Minibinder variants against a DUF6455 family protein

The target is a DUF6455 family protein from Mesorhizobium sediminum.

Target sequence: MMNIMGRVQARLDQSGEIMARGRVNMAEGGFAAENDMRNAIWRCVLCRHGDDCRDWLAAGRTDIPDFCPNRGIYAKYASAGGTHAASVA

Starting binder sequence: SPMAKYIPLFLGLSPDEVLGIAQFILRFILRNLQKGKLGEDVVERFVKQFESFFLEVAKIMGMGDKYINEIRKTASEILKIVEEYKNQ

Structure prediction before any mutation:
Amino acid sequence: MMNIMGRVQARLDQSGEIMARGRVNMAEGGFAAENDMRNAIWRCVLCRHGDDCRDWLAAGRTDIPDFCPNRGIYAKYASAGGTHAASVA
Amino acid sequence: SPMAKYIPLFLGLSPDEVLGIAQFILRFILRNLQKGKLGEDVVERFVKQFESFFLEVAKIMGMGDKYINEIRKTASEILKIVEEYKNQ
Repeated sequence: MMNIMGRVQARLDQSGEIMARGRVNMAEGGFAAENDMRNAIWRCVLCRHGDDCRDWLAAGRTDIPDFCPNRGIYAKYASAGGTHAASVA
Repeated sequence: SPMAKYIPLFLGLSPDEVLGIAQFILRFILRNLQKGKLGEDVVERFVKQFESFFLEVAKIMGMGDKYINEIRKTASEILKIVEEYKNQ
């Protein structure tokens, strides 16, 4: 069994990579992004899907995994980014 | 504090594990600033919130001053970097 330090390191590194591949950006989300990112850190630290997440990344996937507890948060900031979503209705 | 409910998760760990986890989380937060994924004000508040959280864990566990000083030093170094970003 991986020790707790190794697990936390792996989860945070995987989280960073998922966000990078998914083009997740919370920089302009203000106070909403603060609450969401705090929750994302803790959900990832406590996540039980670490092996599935590792395998997802090793497969070269760039979409956000359906099993990820943060998928809702990541999707909110991947599609809501002002510099990426230039549509005018 | 919205993070106080997570304190019990750490009380069974060794001081080295607590310090290591604290440093990884603080540095993860910094990396998100450096990659442009978080704003400077959010990062500043996070570093202070997580520093306070791990100092409270250290206090409850009776961890020695060297661990407390390392947590504070890591947070302080990161806050200096955050201040540089604010000045750009």

Every structure and every effect on binding described here comes from computational prediction, with nothing measured.

Step 1. With G20→I in place, the binder roughly matches the starting design in predicted binding. G20, in the binder's second helix, only grazes target M5, whereas isoleucine supplies a side chain that rests against it. Pairing two hydrophobic side chains is chemically reasonable, but here it brings no evident advantage. The starting design remains the reference, meaning the best design so far, on which the next replacement is made.

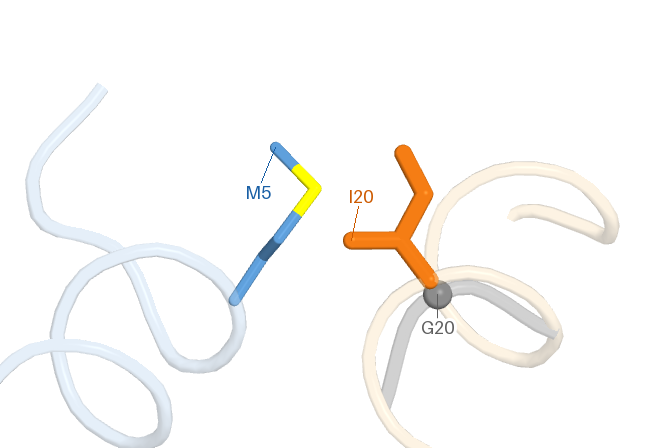
G20→I beside target M5, with the old side chain in gray, the new one in orange and target residues in blue. Dashes in these pictures mark polar contacts in a single prediction; a bond that most other predictions lack is treated as absent in the text.

Step 2. Trying R31→I leaves binding to the target about steady, per the model. R31 in helix 2 forms a salt bridge with target D13, while the shorter, uncharged isoleucine finds no lasting partner. Elsewhere, binder F24 picks up target M5. Either the salt bridge contributes little or the new contact offsets its loss. The reference keeps R31.

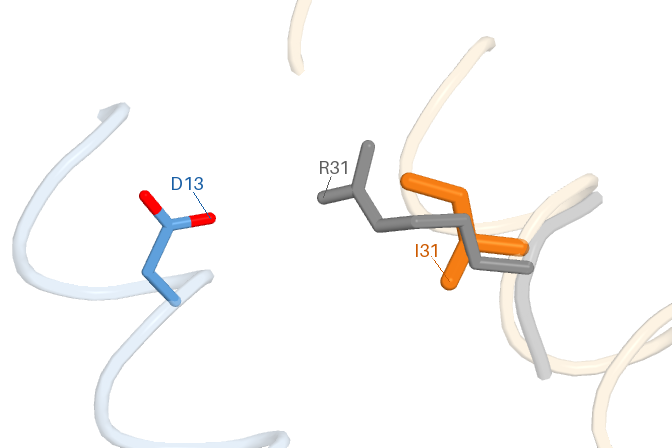
R31→I shown with target D13.

Step 3. With E17→L and F53→W installed, the design is expected to be a far inferior binder. In the reference, E17 in helix 2 brushes target I4 and M5, and F53 in helix 3 lies against target W42. The variant cannot be placed on the target with confidence, so its contacts cannot be read. A bulkier ring may crowd target W42, but neither replacement is tested alone. Both are dropped.

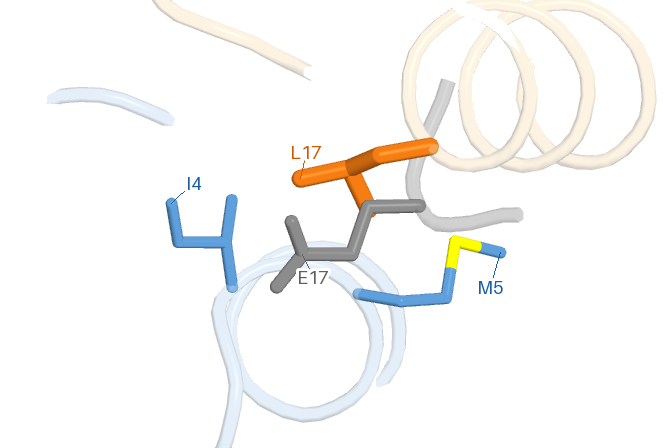
E17→L near target I4 and M5.

Step 4. For predicted binding to the target, the combination of D16→N, K37→A and G39→S is beneficial. In the binder loop between helices 2 and 3, A37 gives up the lysine's contact with target N25 but retains the backbone hydrogen bonding to target M26 and A27. Its neighbor L38 gains contact with target M26. Binder positions 16, in helix 2, and 39, in the loop, still only skim target M5 and A27, respectively. The loop may sit better, or removing a negative charge may help, but the contacts single out no cause. This variant becomes the reference.

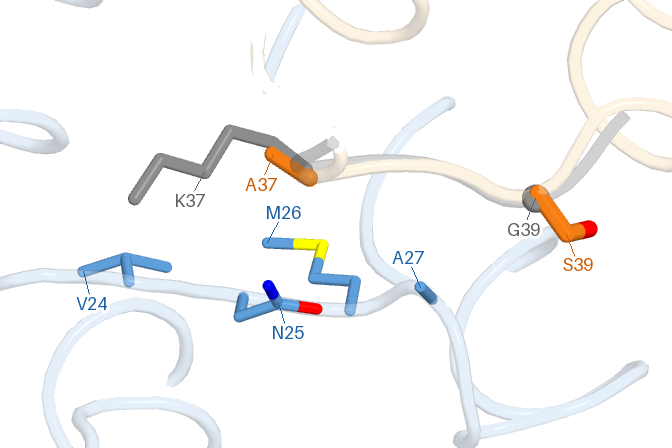
K37→A and G39→S alongside target V24, N25, M26 and A27.

Step 5. Note on A37→L: predicted binding stays about level. Leucine restores side-chain contact with target N25, and the backbone pairing with target M26 and A27 persists. Since filling this space makes little difference, the loop position probably works mainly through its backbone. The reference keeps A37.

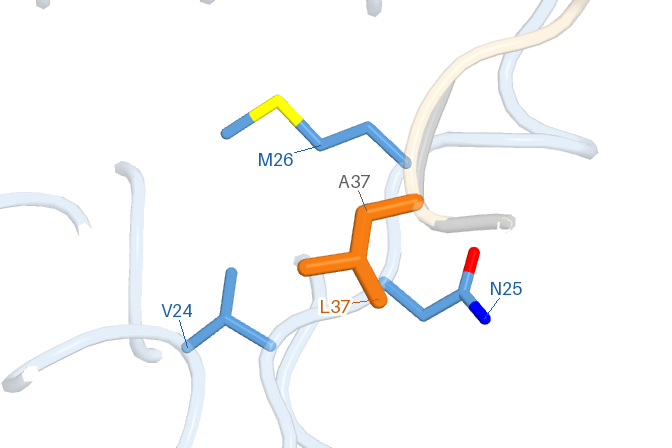
A37→L with target V24, N25 and M26.

Step 6. With E17→A and F50→L in place, the binder is predicted to underperform the reference by a wide margin. E17, which leans on target I4 in the current reference, gives way to an alanine that scarcely reaches target M5. In helix 3, F50 covers target I41 and W42, while L50 holds no stable contact. Binder F46 shifts from target E34 toward I41, and binder P2 meets target R38. Losing the ring from a hydrophobic patch is a plausible cause, though the effect of E17→A cannot be separated. Neither is kept.

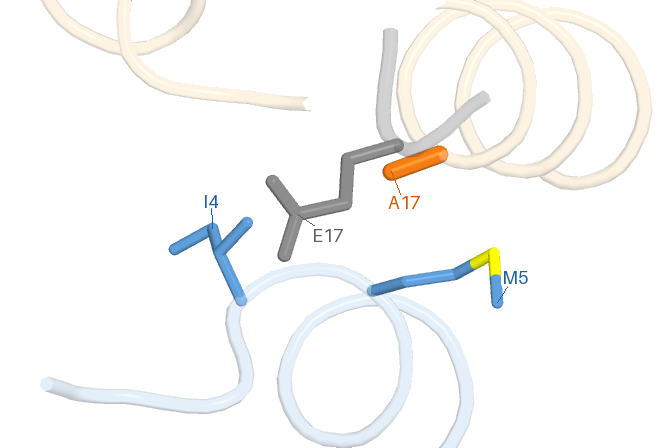
E17→A next to target I4 and M5.

Step 7. Trying I21→Y with F46→G lowers binding, per the model. In helix 2, tyrosine keeps the contact of I21 with target V8 but trades target M5 for I4. In helix 3, F46 spans target E34, M37 and R38, whereas glycine only brushes M37. Binder F28 also loses target M37, and binder L13 loses target I4. New contacts from binder I25, I29 and S39 apparently do not compensate. Glycine could both leave a cavity and loosen the helix, although the tyrosine may share the blame. The reference stands.

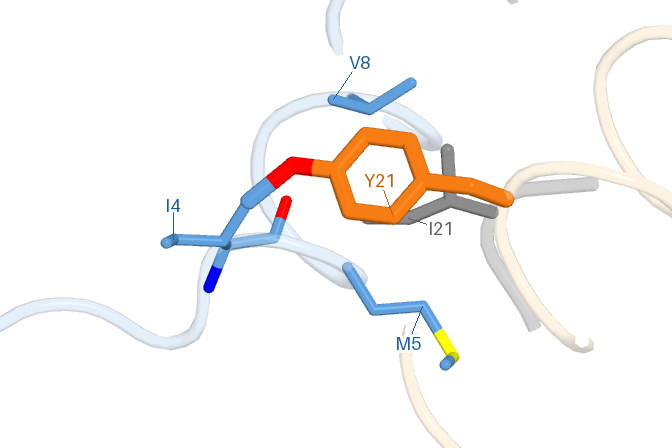
I21→Y among target I4, M5 and V8.

Step 8. With N16→V and R45→Y installed, the design is predicted to be an inferior binder. Position 16 stays at the fringe of target M5. R45 in helix 3 lies along target E34 and forms a salt bridge with it, while tyrosine makes no persistent contact. The hydrogen bond from binder Q49 to the same glutamate also disappears. Leaving this acidic residue without its polar partners is the likelier explanation, though the replacements are not separated. Both are discarded.

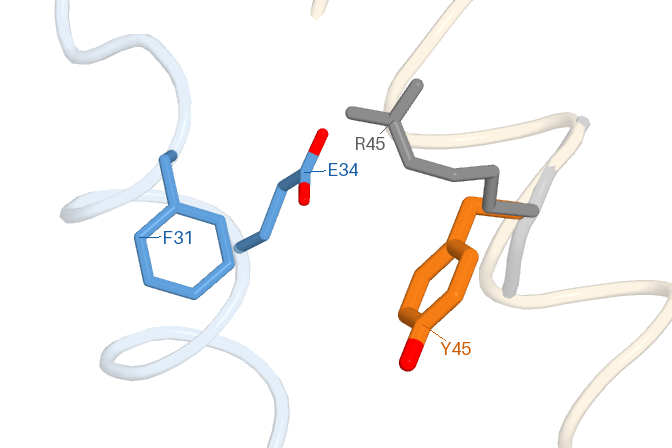
R45→Y with target F31 and E34.

Step 9. For computed binding, I25→F together with F50→A is detrimental. I25 in helix 2 sits at the edge of target L12, I41 and V45, and the larger phenylalanine engages target L12, I41 and W42. A50, however, is too short to hold target I41 and W42. Binder F28 also loses target M37, while binder P2 gains target R38. A ring supplied from helix 2 seems unable to stand in for the one removed from helix 3. The reference is unchanged.

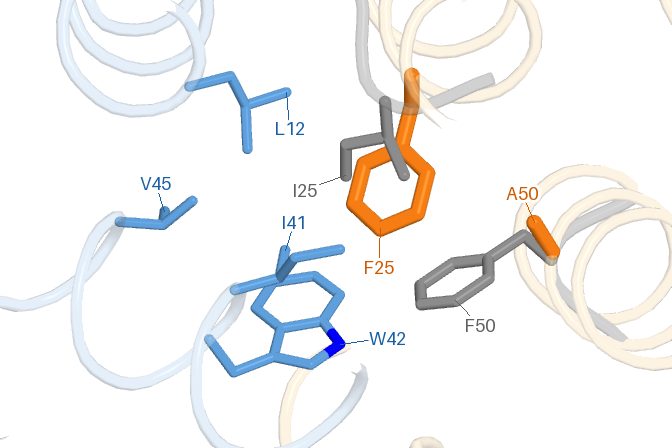
I25→F and F50→A around target L12, I41, W42 and V45.

Step 10. Note on Y6→S, I21→K and V42→T: predicted binding goes down sharply. In the reference, Y6 in helix 1 rests on target W42 and L46, I21 on target M5 and V8, and V42 in helix 3 on target E34. No reliable bound arrangement emerges for the variant. Each replacement puts a smaller or more polar group at the interface, and burying a lysine among hydrophobic residues could be especially costly, but the individual effects are unknown. None is carried forward.

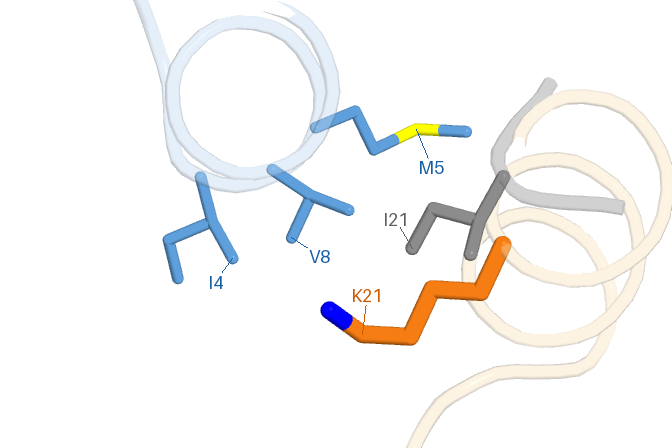
I21→K near target I4, M5 and V8.

Step 11. With F24→I in place, the binder outperforms the reference in the prediction. F24 in helix 2 contacts target M5 and Q9, and isoleucine keeps both while adding target V8. Farther away, binder P2 gains target R38 and binder L13 loses target I4. As the only replacement, F24→I earns the credit, probably because a compact, branched side chain fits this face of the target helix better than a flat ring. The variant becomes the reference.

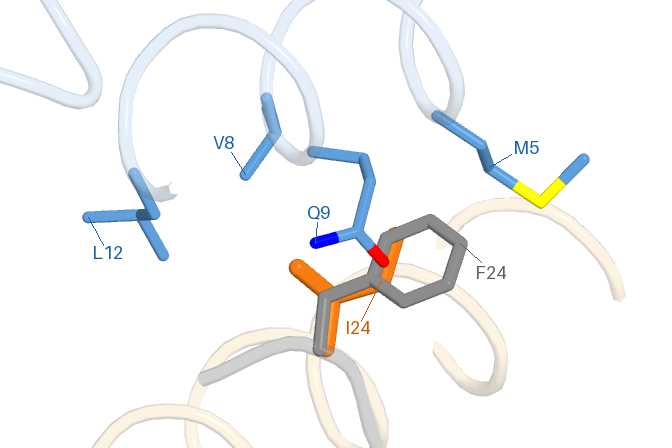
F24→I with target M5, V8, Q9 and L12.

Step 12. Trying I25→L holds binding about steady, per the model. The glancing approaches of isoleucine to target L12, I41 and V45 become a firmer contact with L12 alone. These side chains have the same size and similar hydrophobicity, and the site appears indifferent to where the branch falls. I25 stays.

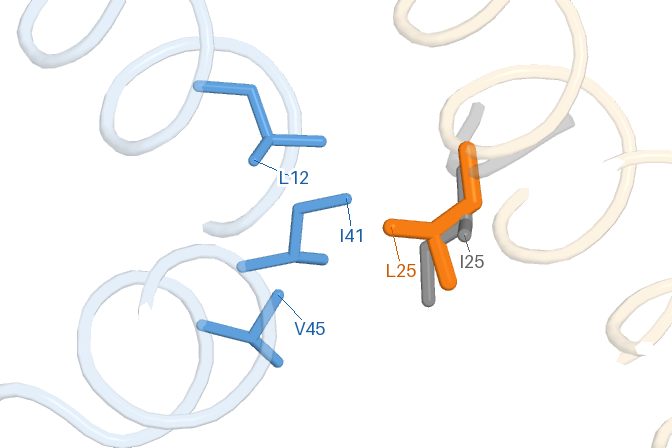
I25→L beside target L12, I41 and V45.

Step 13. With Y6→L installed, the design is expected to be a roughly equivalent binder. Leucine retains target W42 but no longer reaches target L46. Binder I25 gains target W42 and V45, and binder L13 regains target I4, while binder P2 and I21 let go of target R38 and M5, respectively. These shifts may cancel, and they suggest that position 6 can manage without an aromatic ring. The reference retains Y6.

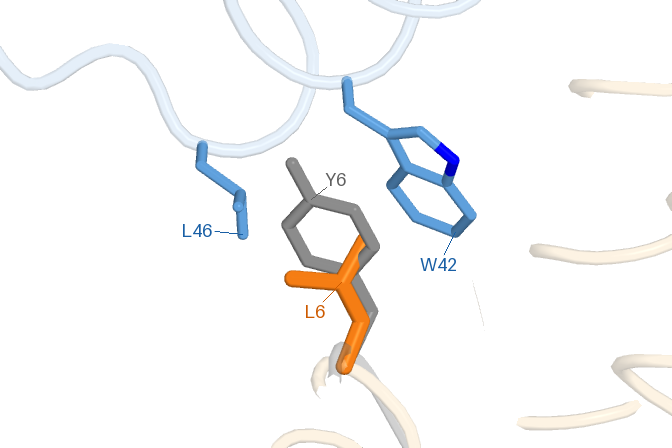
Y6→L next to target W42 and L46.

Step 14. For predicted binding, F50→Y is essentially neutral. Tyrosine preserves the ring's contacts with target I41 and W42 and adds a hydrogen bond to W42, while binder I29 reaches target I41. The new bond may only repay the cost of taking a hydroxyl out of water. Set beside the leucine and alanine variants, this result fits a preference for an aromatic ring at position 50. F50 remains in the reference.

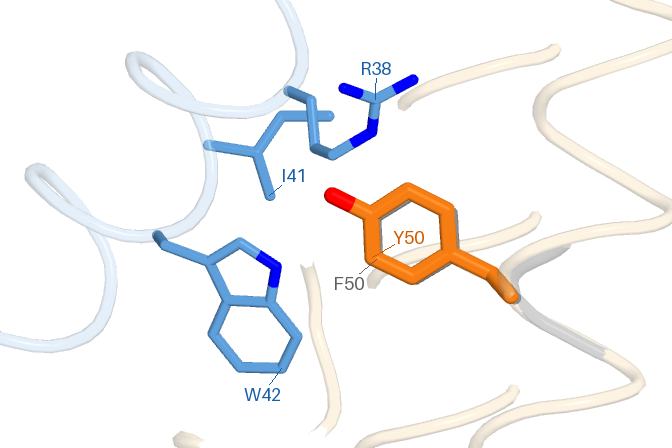
F50→Y with target R38, I41 and W42.

Step 15. Note on P2→D, L9→W and I24→Y: modelled binding goes down. Near the binder's N terminus, D2 loses the proline's contact with target R38. W9 in helix 1 keeps target L46 and extends to I4 and V45. Y24 keeps target Q9 but leaves M5 and V8 for L12 and D13, hydrogen bonding to the aspartate. Target I4 passes from binder I21 to binder L13. Moving position 24 off its hydrophobic site may outweigh the added contacts, though any of the replacements could contribute. All are dropped.

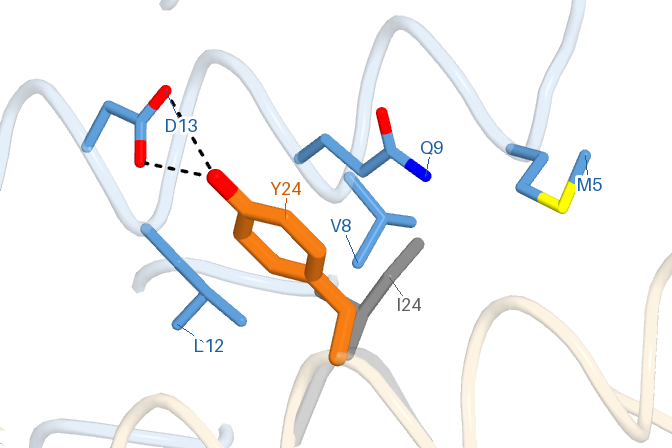
I24→Y among target M5, V8, Q9, L12 and D13.

Step 16. With A37→K and F46→L in place, the binder is computed to outperform the reference. The restored lysine keeps the backbone pairing with target M26 and A27, lies against target N25 and hydrogen bonds to the backbone of target V24. L46 holds target E34, M37 and R38 but releases I41, which F46 reaches in the reference. Binder I25 and I29 now meet target I41, and binder V42 meets target G30, while binder P2 and F28 lose target R38 and M37, respectively. The smaller leucine may let the helices settle, and the lysine may help secure the loop, but their shares are unresolved. Both enter the new reference.

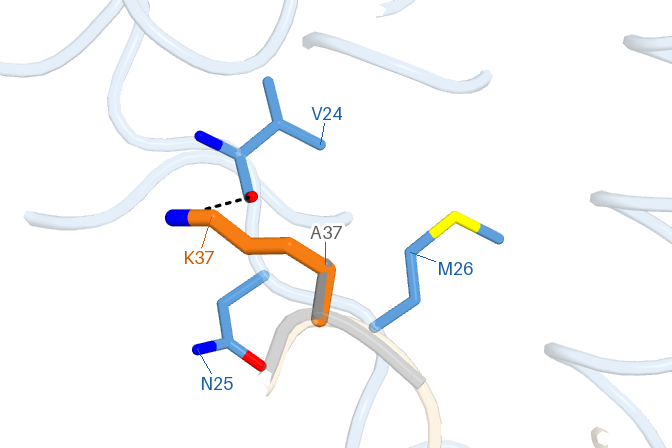
A37→K alongside target V24, N25 and M26.

Step 17. Trying I21→E, F28→A and R31→K, all in helix 2, makes binding drop, per the model. E21 stays against target M5 and V8 but loses I4, and A28 keeps target L12 but loses I41. K31 preserves the salt bridge with target D13. Nearby, binder E17 and I24 lose target I4 and M5, respectively, and binder I25 shifts from target I41 to V8. A charge on a hydrophobic surface and the missing ring seem likelier causes than the conservative lysine. The reference stands.

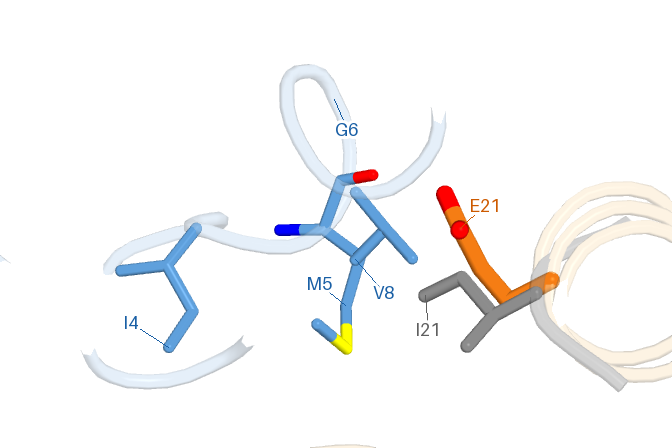
I21→E near target I4, M5, G6 and V8.

The best design overall is the one from step 16, which is predicted to bind far better than the start and has a confidently modelled interface. It carries D16→N, F24→I, G39→S and F46→L, with position 37 back at its original lysine.

Final binder sequence: SPMAKYIPLFLGLSPNEVLGIAQIILRFILRNLQKGKLSEDVVERLVKQFESFFLEVAKIMGMGDKYINEIRKTASEILKIVEEYKNQ

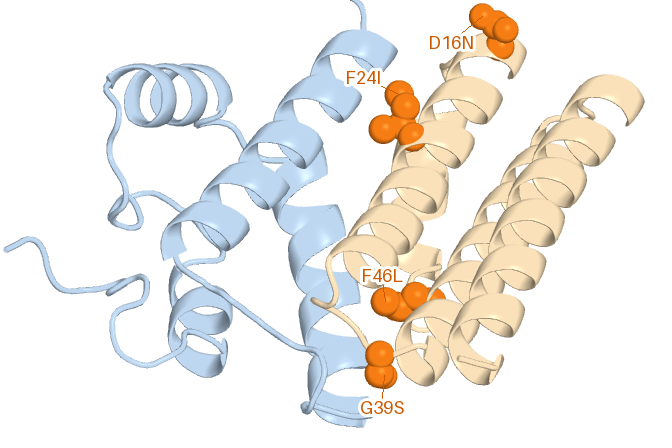
The whole final complex, with the target in pale blue, the binder in pale orange and the side chains that differ from the start as orange spheres.

The predictions favor a binder that covers two hydrophobic areas of this target. The area around target I4, M5 and V8 suits compact aliphatic side chains at binder positions 21 and 24, with isoleucine over phenylalanine at 24 the only gain traced to a single replacement. The area around target I41, W42 and L46 is covered by binder M3, Y6, L9, F10, I25, F28, I29, F50 and F53. Here position 50 appears to need an aromatic ring, either phenylalanine or tyrosine, while positions 6 and 25 accept leucine. Beside target M37 and R38, the favored design has leucine at position 46.

Around these areas, the predictions favor keeping binder R45 and Q49 as polar partners for target E34, and keeping the backbone of binder G36 and K37 paired with the target loop from N25 to A27. The salt bridge to target D13 appears dispensable, and an extra contact alone is no assurance of better predicted binding. The changes to avoid, all inferred from combined replacements, are charge or a large ring at 21, tyrosine at 24 or 45, tryptophan at 53, loss of the ring at 28 or 50, and very small residues at 6 or 46.